Biochemist: What surface of the target does this nanobody cover?

Structural biologist: A mostly helical face of an Hpt domain-containing protein from Cyanophyceae. It has a hydrophobic patch, acidic residues along the edge and a neighbouring pair of histidines. Every structure and outcome here is computed, so what we say about binding rests on prediction and not on measurement.

Biochemist: Here are the sequences, numbered sequentially along each chain with no antibody scheme.

Target: MGNCESMTSPIDWDYLAALSGGDREFEMELLQTFVEDAQERLQTLANAVNQGNIEQIKRDAHHLKGASGNVGITAMQTIAAQLEQSTTPQTLAQAKALVEELQRLFATVASEVSA

Starting nanobody: QVQLQESGGGLVQAGGSLRLSCAASGSISGIFVAGWYRQAPGKEREFVAGIDIVGRTDYADSVKGRFTISRDNAKNTVYLQMNSLKPEDTAVYYCAVSEHLFRYSRFRNEDEYDYWGQGTQVTVSS

Predicted structure:
């Protein structure tokens, strides 16, 4: 029984239900915690890209990869993994594009969690 | 690749307090579950307290109401505030952490923890 939002959502609700045993209050607490954490981390990540700070980009990407995967947001996890693995001084334009994609996806997640 | 450093142990009189700290360093993406275990001489290691990333906690019956687990995510650090200490609390205390969430917040499953500290001695004299 899929909700239209669940079928188009970046949030893997089936994963969360399996993790929580159907405890929706816990699932929402996890997602709210993720939204707060990721909002902060995306801000530092964007600044690191603007500064060309490769090590900070990789640290922030590593954090977002772990946080996204733990709460079932695989699309963000995948982009964060790519950012962590592929960023060099020579690929900063690609890193900027990946961060912009992360920001767009995060906005969708945050909107869905607030609704 | 992740190291845990426990601190804050020592000798204290019965009725006293200690605060243990466990700082995670290295390539950790975050502490999603943390726990404290203890082992007294001649006894098996036992669960003391656990906490997850949303702040849900679990405590062993023997410490409930006296011990408080807490966390500082910005510092990747977990704490155990131990009040009203008794001689039977004497043990080596171990920090354990995981970079993944446990199903149903099952803090007591030792096999689920990814990393363990070296332990810190707590001695409570009467």
């Amino acid at each position: 029984m899929g909700n239209c939002e669940s079928m188009t959502s970046p949030i893997d609700w089936d994963y969360l239900a399996a993790l929580s045993g159907g405890d929706r209050e816990f699932e929402m607490e996890l997602l709210q915690t993720f939204v707060e954490d990721a909002q902060e981390r995306l801000q530092t990540l964007a600044n690191a890209v603007n500064q060309g700070n490769i090590e900070q980009i990789k640290r922030d990407a590593h954090h977002l990869k772990g946080a996204s995967g733990n709460v079932g947001i695989t699309a963000m996890q995948t982009i964060a993994a790519q950012l962590e693995q592929s960023t060099t001084p020579q690929t900063l334009a690609q890193a900027k594009a990946l961060v912009e994609e992360l920001q767009r996806l995060f906005a969708t997640v945050a909107s869905e969690v607030s609704a | 690749q992740v190291q845990l450093q426990e601190s804050g142990g020592g000798l204290v009189q019965a009725g006293g307090s200690l605060r243990l700290s466990c700082a995670a360093s290295g390539s950790i993406s975050g502490i999603f579950v943390a726990g404290w275990y203890r082992q007294a001489p001649g006894k098996e290691r036992e669960f003391v307290a656990g906490i997850d990333i949303v702040g849900r906690t679990d405590y062993a019956d023997s410490v409930k109401g006296r011990f408080t687990i807490s966390r500082d995510n910005a510092k990747n650090t977990v704490y155990l505030q131990m009040n009203s200490l008794k001689p039977e609390d004497t043990a080596v205390y171990y920090c354990a952490v995981s970079e993944h969430l446990f199903r149903y917040s099952r803090f007591r499953n030792e096999d689920e923890y990814d990393y363990w500290g070296q332990g810190t001695q707590v001695t409570v004299s009467s």

How do they meet?

Structural biologist: The binder's CDR1 lies along the target's H62, H63, A67 and N70. CDR2 covers the target's F26, E29 and L30 and reaches D23. CDR3 meets the target's A18 to G21, L30 and N70. Both chains have a position 30, so watch whose it is.

Biochemist: The first step is F102->L, in the binder's CDR3. What happens?

Structural biologist: The modelled interface deteriorates sharply. The phenylalanine only grazes the target's L19, and the variant cannot be placed reliably. So little contact doesn't explain the loss, though the ring may help shape the loop.

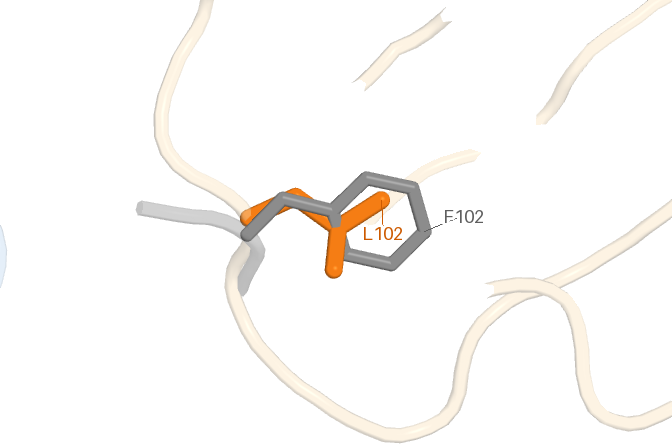
F102->L overlaid on the earlier pose, with no target residue near enough to draw; close-ups show the old side chain in gray, the new in orange and target residues in blue. Only one of the repeated predictions is pictured each time, with dashes for its possible hydrogen bonds; the text goes by what most predictions agree on, which may be fewer bonds.

Biochemist: What about S27->L in CDR1 with H100->S in CDR3?

Structural biologist: The pair scores far below the starting design. The binder's S27 makes a backbone hydrogen bond to the target's H62, and its H100 brushes the target's N70. The variant has no dependable pose, and I can't tell which mutation is responsible.

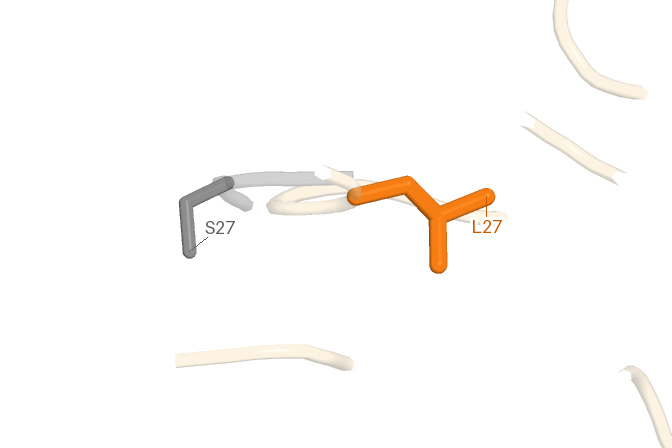
S27->L overlaid on the earlier pose, with no target residue near enough to draw.

Biochemist: And S29->T, in CDR1?

Structural biologist: Predicted binding is much weaker. The serine rests against the target's H62, and its backbone hydrogen-bonds to H63. Threonine keeps the hydroxyl, yet the complex no longer settles into a clear arrangement. Perhaps the extra methyl crowds a tight spot.

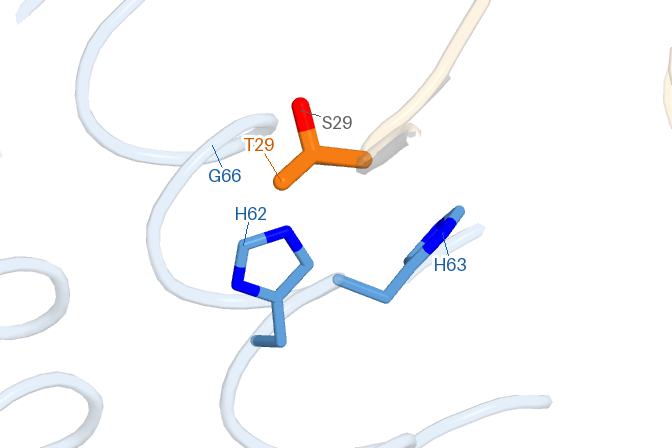
S29->T overlaid on the earlier pose, beside the target's H62, H63 and G66.

Biochemist: Suppose CDR3 takes both E99->L and R103->L.

Structural biologist: That also scores far below the start. The binder's E99 bonds through its backbone to the target's N70, and its R103 bonds to the backbone of the target's A18. Leucine's side chain cannot hydrogen-bond, but with two mutations and an uncertain pose, the cause stays open.

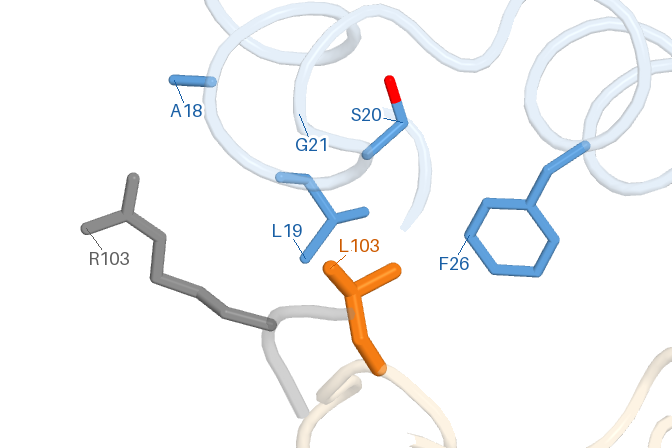
R103->L overlaid on the earlier pose, near the target's A18, L19, S20 and F26.

Biochemist: How does G30->L in CDR1 fare with V54->T in CDR2?

Structural biologist: The modelled interface improves, and this becomes the best design so far. The glycine makes no lasting contact, whereas leucine reaches the target's D37 and A67. Threonine, shaped much like valine, keeps the contacts with the target's F26, E29 and L30.

Nearby, the binder's F32 gains the target's L30 and V71, and the binder's S29 trades its earlier histidine contacts for a hydrogen bond to the backbone of H63. The binder's L101 loses its backbone bond to N70. Fuller hydrophobic packing may explain the gain, but neither mutation can claim it alone.

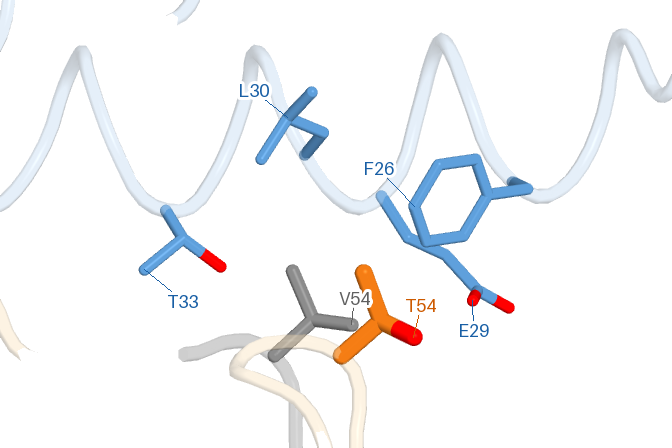
V54->T with the target's F26, E29, L30 and T33.

Biochemist: On that design, the next step combines V33->I in CDR1 and T54->I.

Structural biologist: Predicted binding is weaker. The binder's residue 33 makes no regular contact in either form. Isoleucine at 54 keeps the target's F26 and E29 but loses its L30, and the binder's R56 loses a salt bridge to E29. The extra bulk may fit poorly, although residue 33 could contribute indirectly.

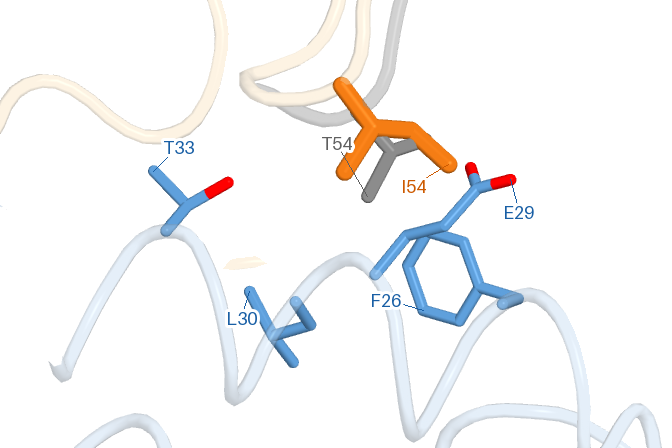
T54->I with the target's F26, E29, L30 and T33.

Biochemist: What do L30->A and H100->N do together in the binder?

Structural biologist: They score far below the best design so far. Alanine gives up the target's D37 and A67 and just skims H63, while asparagine touches N70 as lightly as histidine does. The binder's S29 loses its bond to H63, its F32 loses V71 and its L101 loses F26, though L101 regains the bond to N70. CDR1 seems to loosen, but the blame can't be divided.

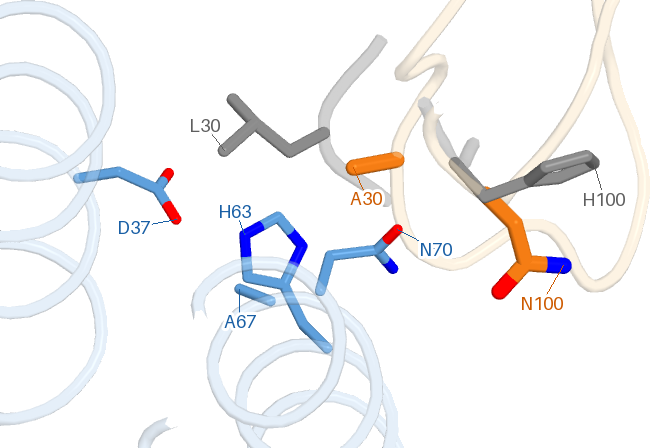
L30->A and H100->N with the target's D37, H63, A67 and N70.

Biochemist: And the binder's L30->N by itself?

Structural biologist: The modelled interface deteriorates. Asparagine leaves the target's D37 and A67 to lie against H63 and hydrogen-bond with it. The binder's S29, F32 and L101 lose the same contacts as in the previous step. Apparently the new bond doesn't make up for them in this design.

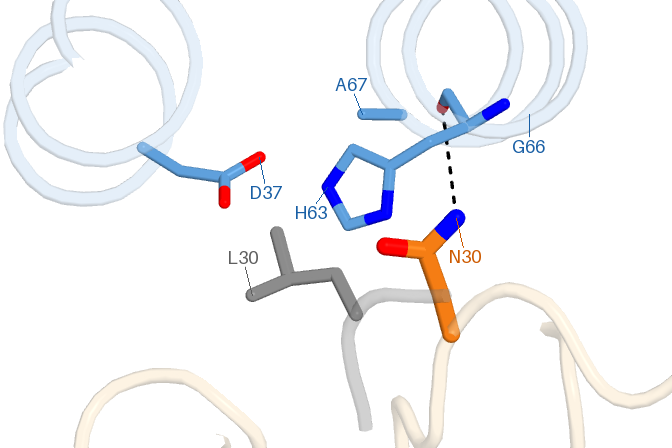
L30->N with the target's D37, H63, G66 and A67.

Biochemist: What does proline do next door, with S29->P?

Structural biologist: It scores below the best design so far. Serine's hydrogen bond to the backbone of the target's H63 goes, and proline only brushes H62 and H63, though the binder's L101 recovers its bond to N70. Taken with threonine, this suggests the site needs both a hydroxyl and a small side chain.

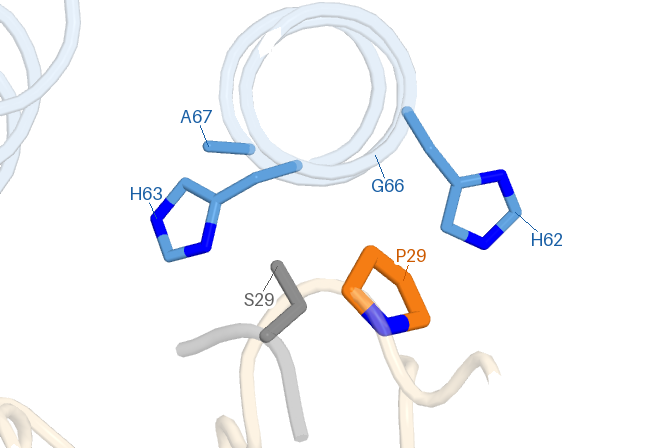
S29->P with the target's H62, H63, G66 and A67.

Biochemist: Over in CDR2, how about R56->G?

Structural biologist: Predicted binding weakens. Arginine forms salt bridges with the target's D23 and E29 and lies against F26, so it suits both the acidic edge and the ring beside it. Glycine keeps none of that.

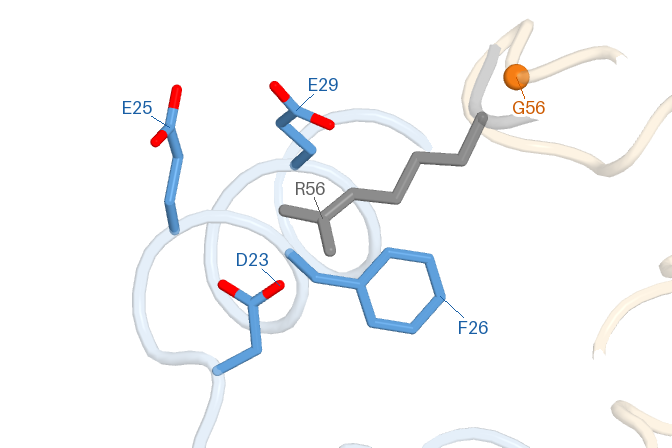
R56->G with the target's D23, E25, F26 and E29.

Biochemist: And a small hydrophobic residue there, R56->V?

Structural biologist: The modelled interface deteriorates severely. Valine is short and uncharged, and it loses both salt bridges and the contact with the target's F26. The contacts don't show why it fares worse than glycine.

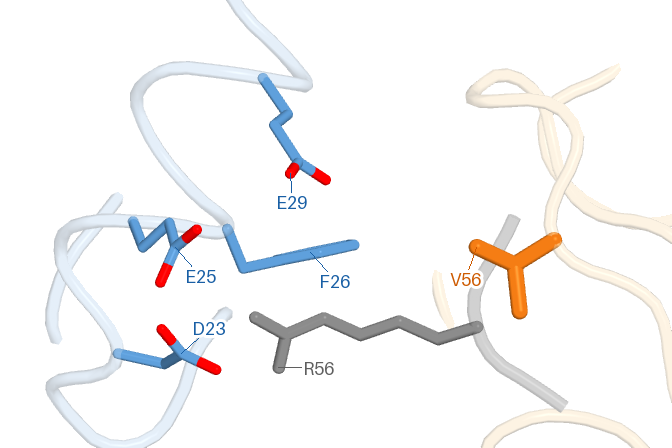
R56->V with the target's D23, E25, F26 and E29.

Biochemist: Back in CDR1, what comes of S27->M?

Structural biologist: It scores above the best design so far and is carried forward. By now the serine has no persistent contact. Methionine lies against the target's R59 and H62 and restores the backbone hydrogen bond to H62, while the binder's S29 gains a bond to the backbone of A67. A long, flexible side chain probably suits the arginine's stem and the histidine's ring.

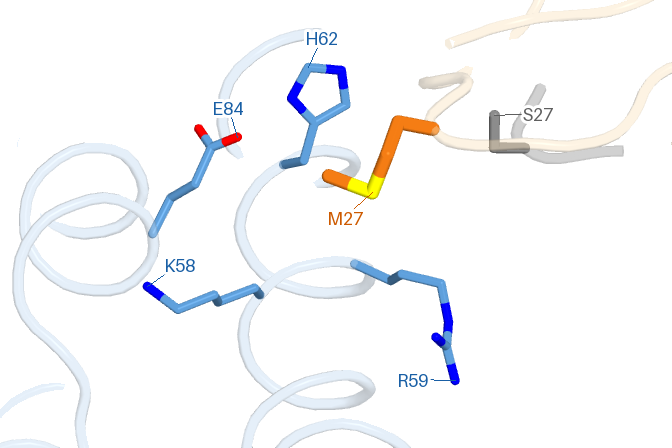
S27->M with the target's K58, R59, H62 and E84.

Biochemist: Then R103->Y, in CDR3?

Structural biologist: It scores about level, so it isn't kept. Arginine touches the target's L19 and bonds to the backbone of A18. Tyrosine instead lies against S20, D23 and F26 and hydrogen-bonds to D23. It looks like an even trade.

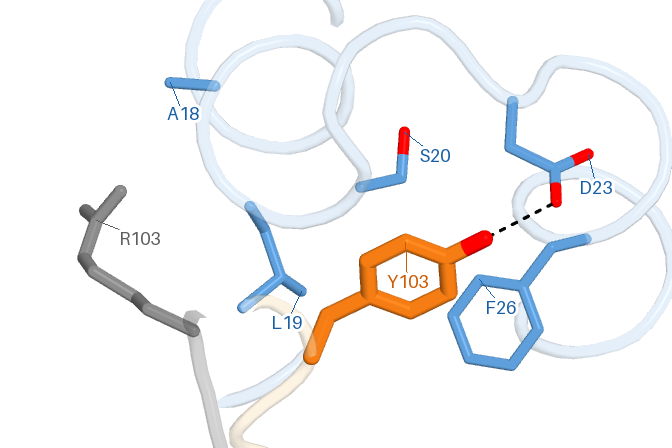
R103->Y with the target's A18, L19, S20, D23 and F26.

Biochemist: Methionine has more reach than valine. What about R56->M?

Structural biologist: Predicted binding is weaker. Methionine holds on to none of the target's D23, E29 or F26. Glycine, valine and methionine all lack arginine's positive charge, so I infer that length alone is not enough.

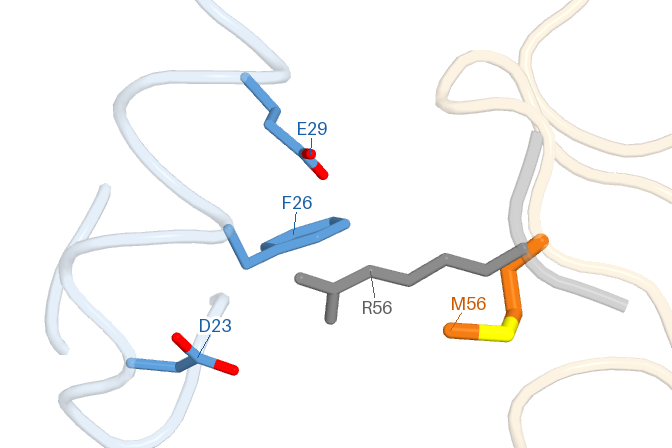
R56->M with the target's D23, F26 and E29.

Biochemist: Does a change of isomer register, with L101->I in CDR3?

Structural biologist: Yes, the modelled interface improves, and the mutation stays. Isoleucine keeps leucine's contacts with the target's L19, F26 and L30, and adds both packing and a backbone hydrogen bond with N70. The binder's R103 gains a bond to the backbone of S20, while its S29 loses the bond to A67 and its T54 loses F26. Branching closer to the backbone may seat the loop better against N70.

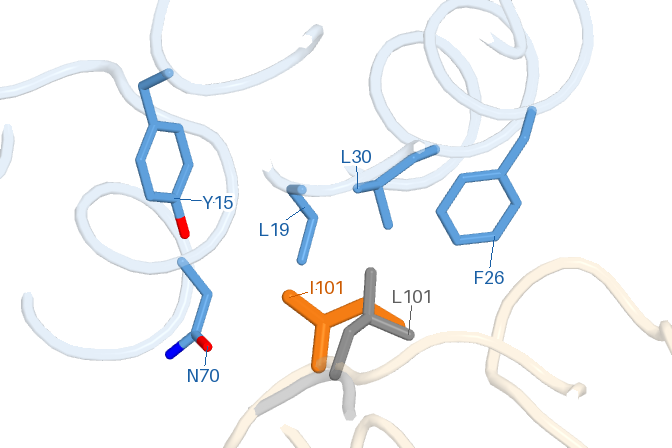
L101->I with the target's Y15, L19, F26, L30 and N70.

Biochemist: Now the step is I28->L in CDR1 together with R103->Y.

Structural biologist: Predicted binding is stronger, and both mutations are kept. The binder's residue 28 only skims the target's H62 and H63 in either form. At 103, arginine's salt bridge to D23 and backbone-directed bond to S20 give way to tyrosine's hydrogen bond to D23 and packing against S20, D23 and F26. The binder's T54 also regains F26. Tyrosine alone is neutral in the earlier design, but residue 101 has changed since, so I can't credit either mutation separately.

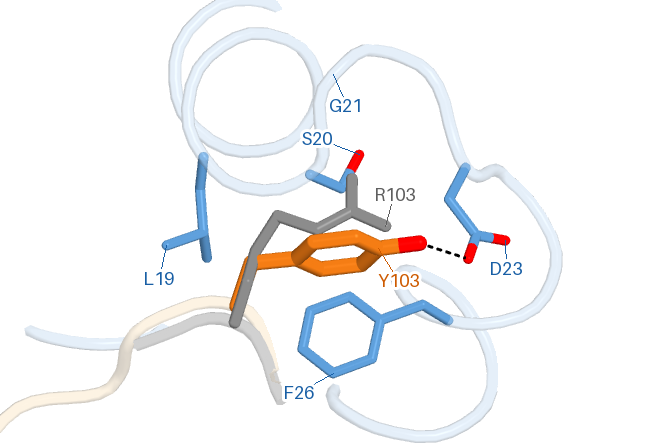
R103->Y with the target's L19, S20, G21, D23 and F26.

Biochemist: What if the binder takes a negative charge with L30->D?

Structural biologist: Predicted binding is essentially unchanged, and leucine stays. Leucine touches the target's D37, H63 and A67, whereas aspartate hydrogen-bonds to H63 and sits near the like charge of D37. The binder's L28 gains H62, but its M27 loses packing against R59 and H62, and its S29 loses the bond to H63. The contacts don't explain the tie, especially given the asparagine result, but leucine is evidently not indispensable in this design.

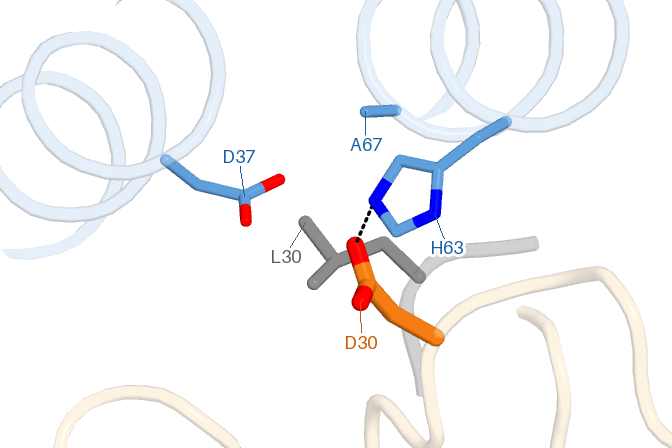
L30->D with the target's D37, H63 and A67.

Biochemist: And T54->L, in CDR2?

Structural biologist: It scores below the best design so far. Like isoleucine, leucine keeps the target's F26 and E29 but loses its L30. The binder's R56 loses both salt bridges and F26. New bonds from the binder's M27 to H62 and its S29 to A67 don't compensate. A larger residue at 54 probably displaces the nearby arginine.

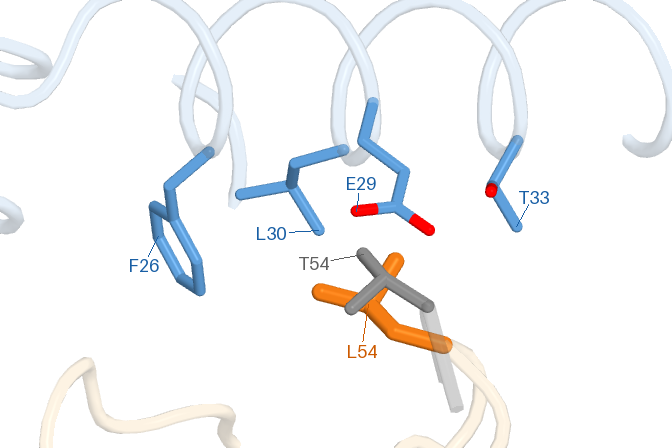
T54->L with the target's F26, E29, L30 and T33.

Biochemist: Which design comes out best overall?

Structural biologist: The one carrying S27->M, I28->L, G30->L, V54->T, L101->I and R103->Y. It scores far above the start, and its interface is predicted with confidence.

Final nanobody: QVQLQESGGGLVQAGGSLRLSCAASGMLSLIFVAGWYRQAPGKEREFVAGIDITGRTDYADSVKGRFTISRDNAKNTVYLQMNSLKPEDTAVYYCAVSEHIFYYSRFRNEDEYDYWGQGTQVTVSS

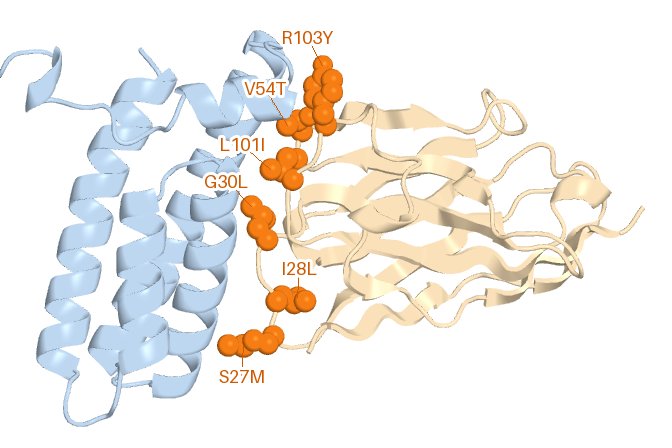
The whole final complex, with the target in pale blue, the binder in pale orange and side chains that differ from the start as orange spheres.

Biochemist: So what does this target want from a binder?

Structural biologist: The predictions favor hydrophobic cover for the target's L19, F26, L30, A67 and V71, supplied by the binder's I101 and F32. The target's N70 takes backbone hydrogen bonds from the binder's E99 and I101. The acidic edge favors arginine at binder position 56, bridging D23 and E29, with a compact residue such as threonine at 54. Tyrosine at 103 suits the target's D23 and F26, though alone it only matches arginine.

Along the target's histidines, the predictions favor methionine at binder position 27, serine at 29 and leucine at 30, where aspartate also holds level. They argue against uncharged replacements at 56, extra bulk at 54, threonine or proline at 29 and asparagine at 30. They also favor keeping the binder's F102, even though it hardly contacts the target.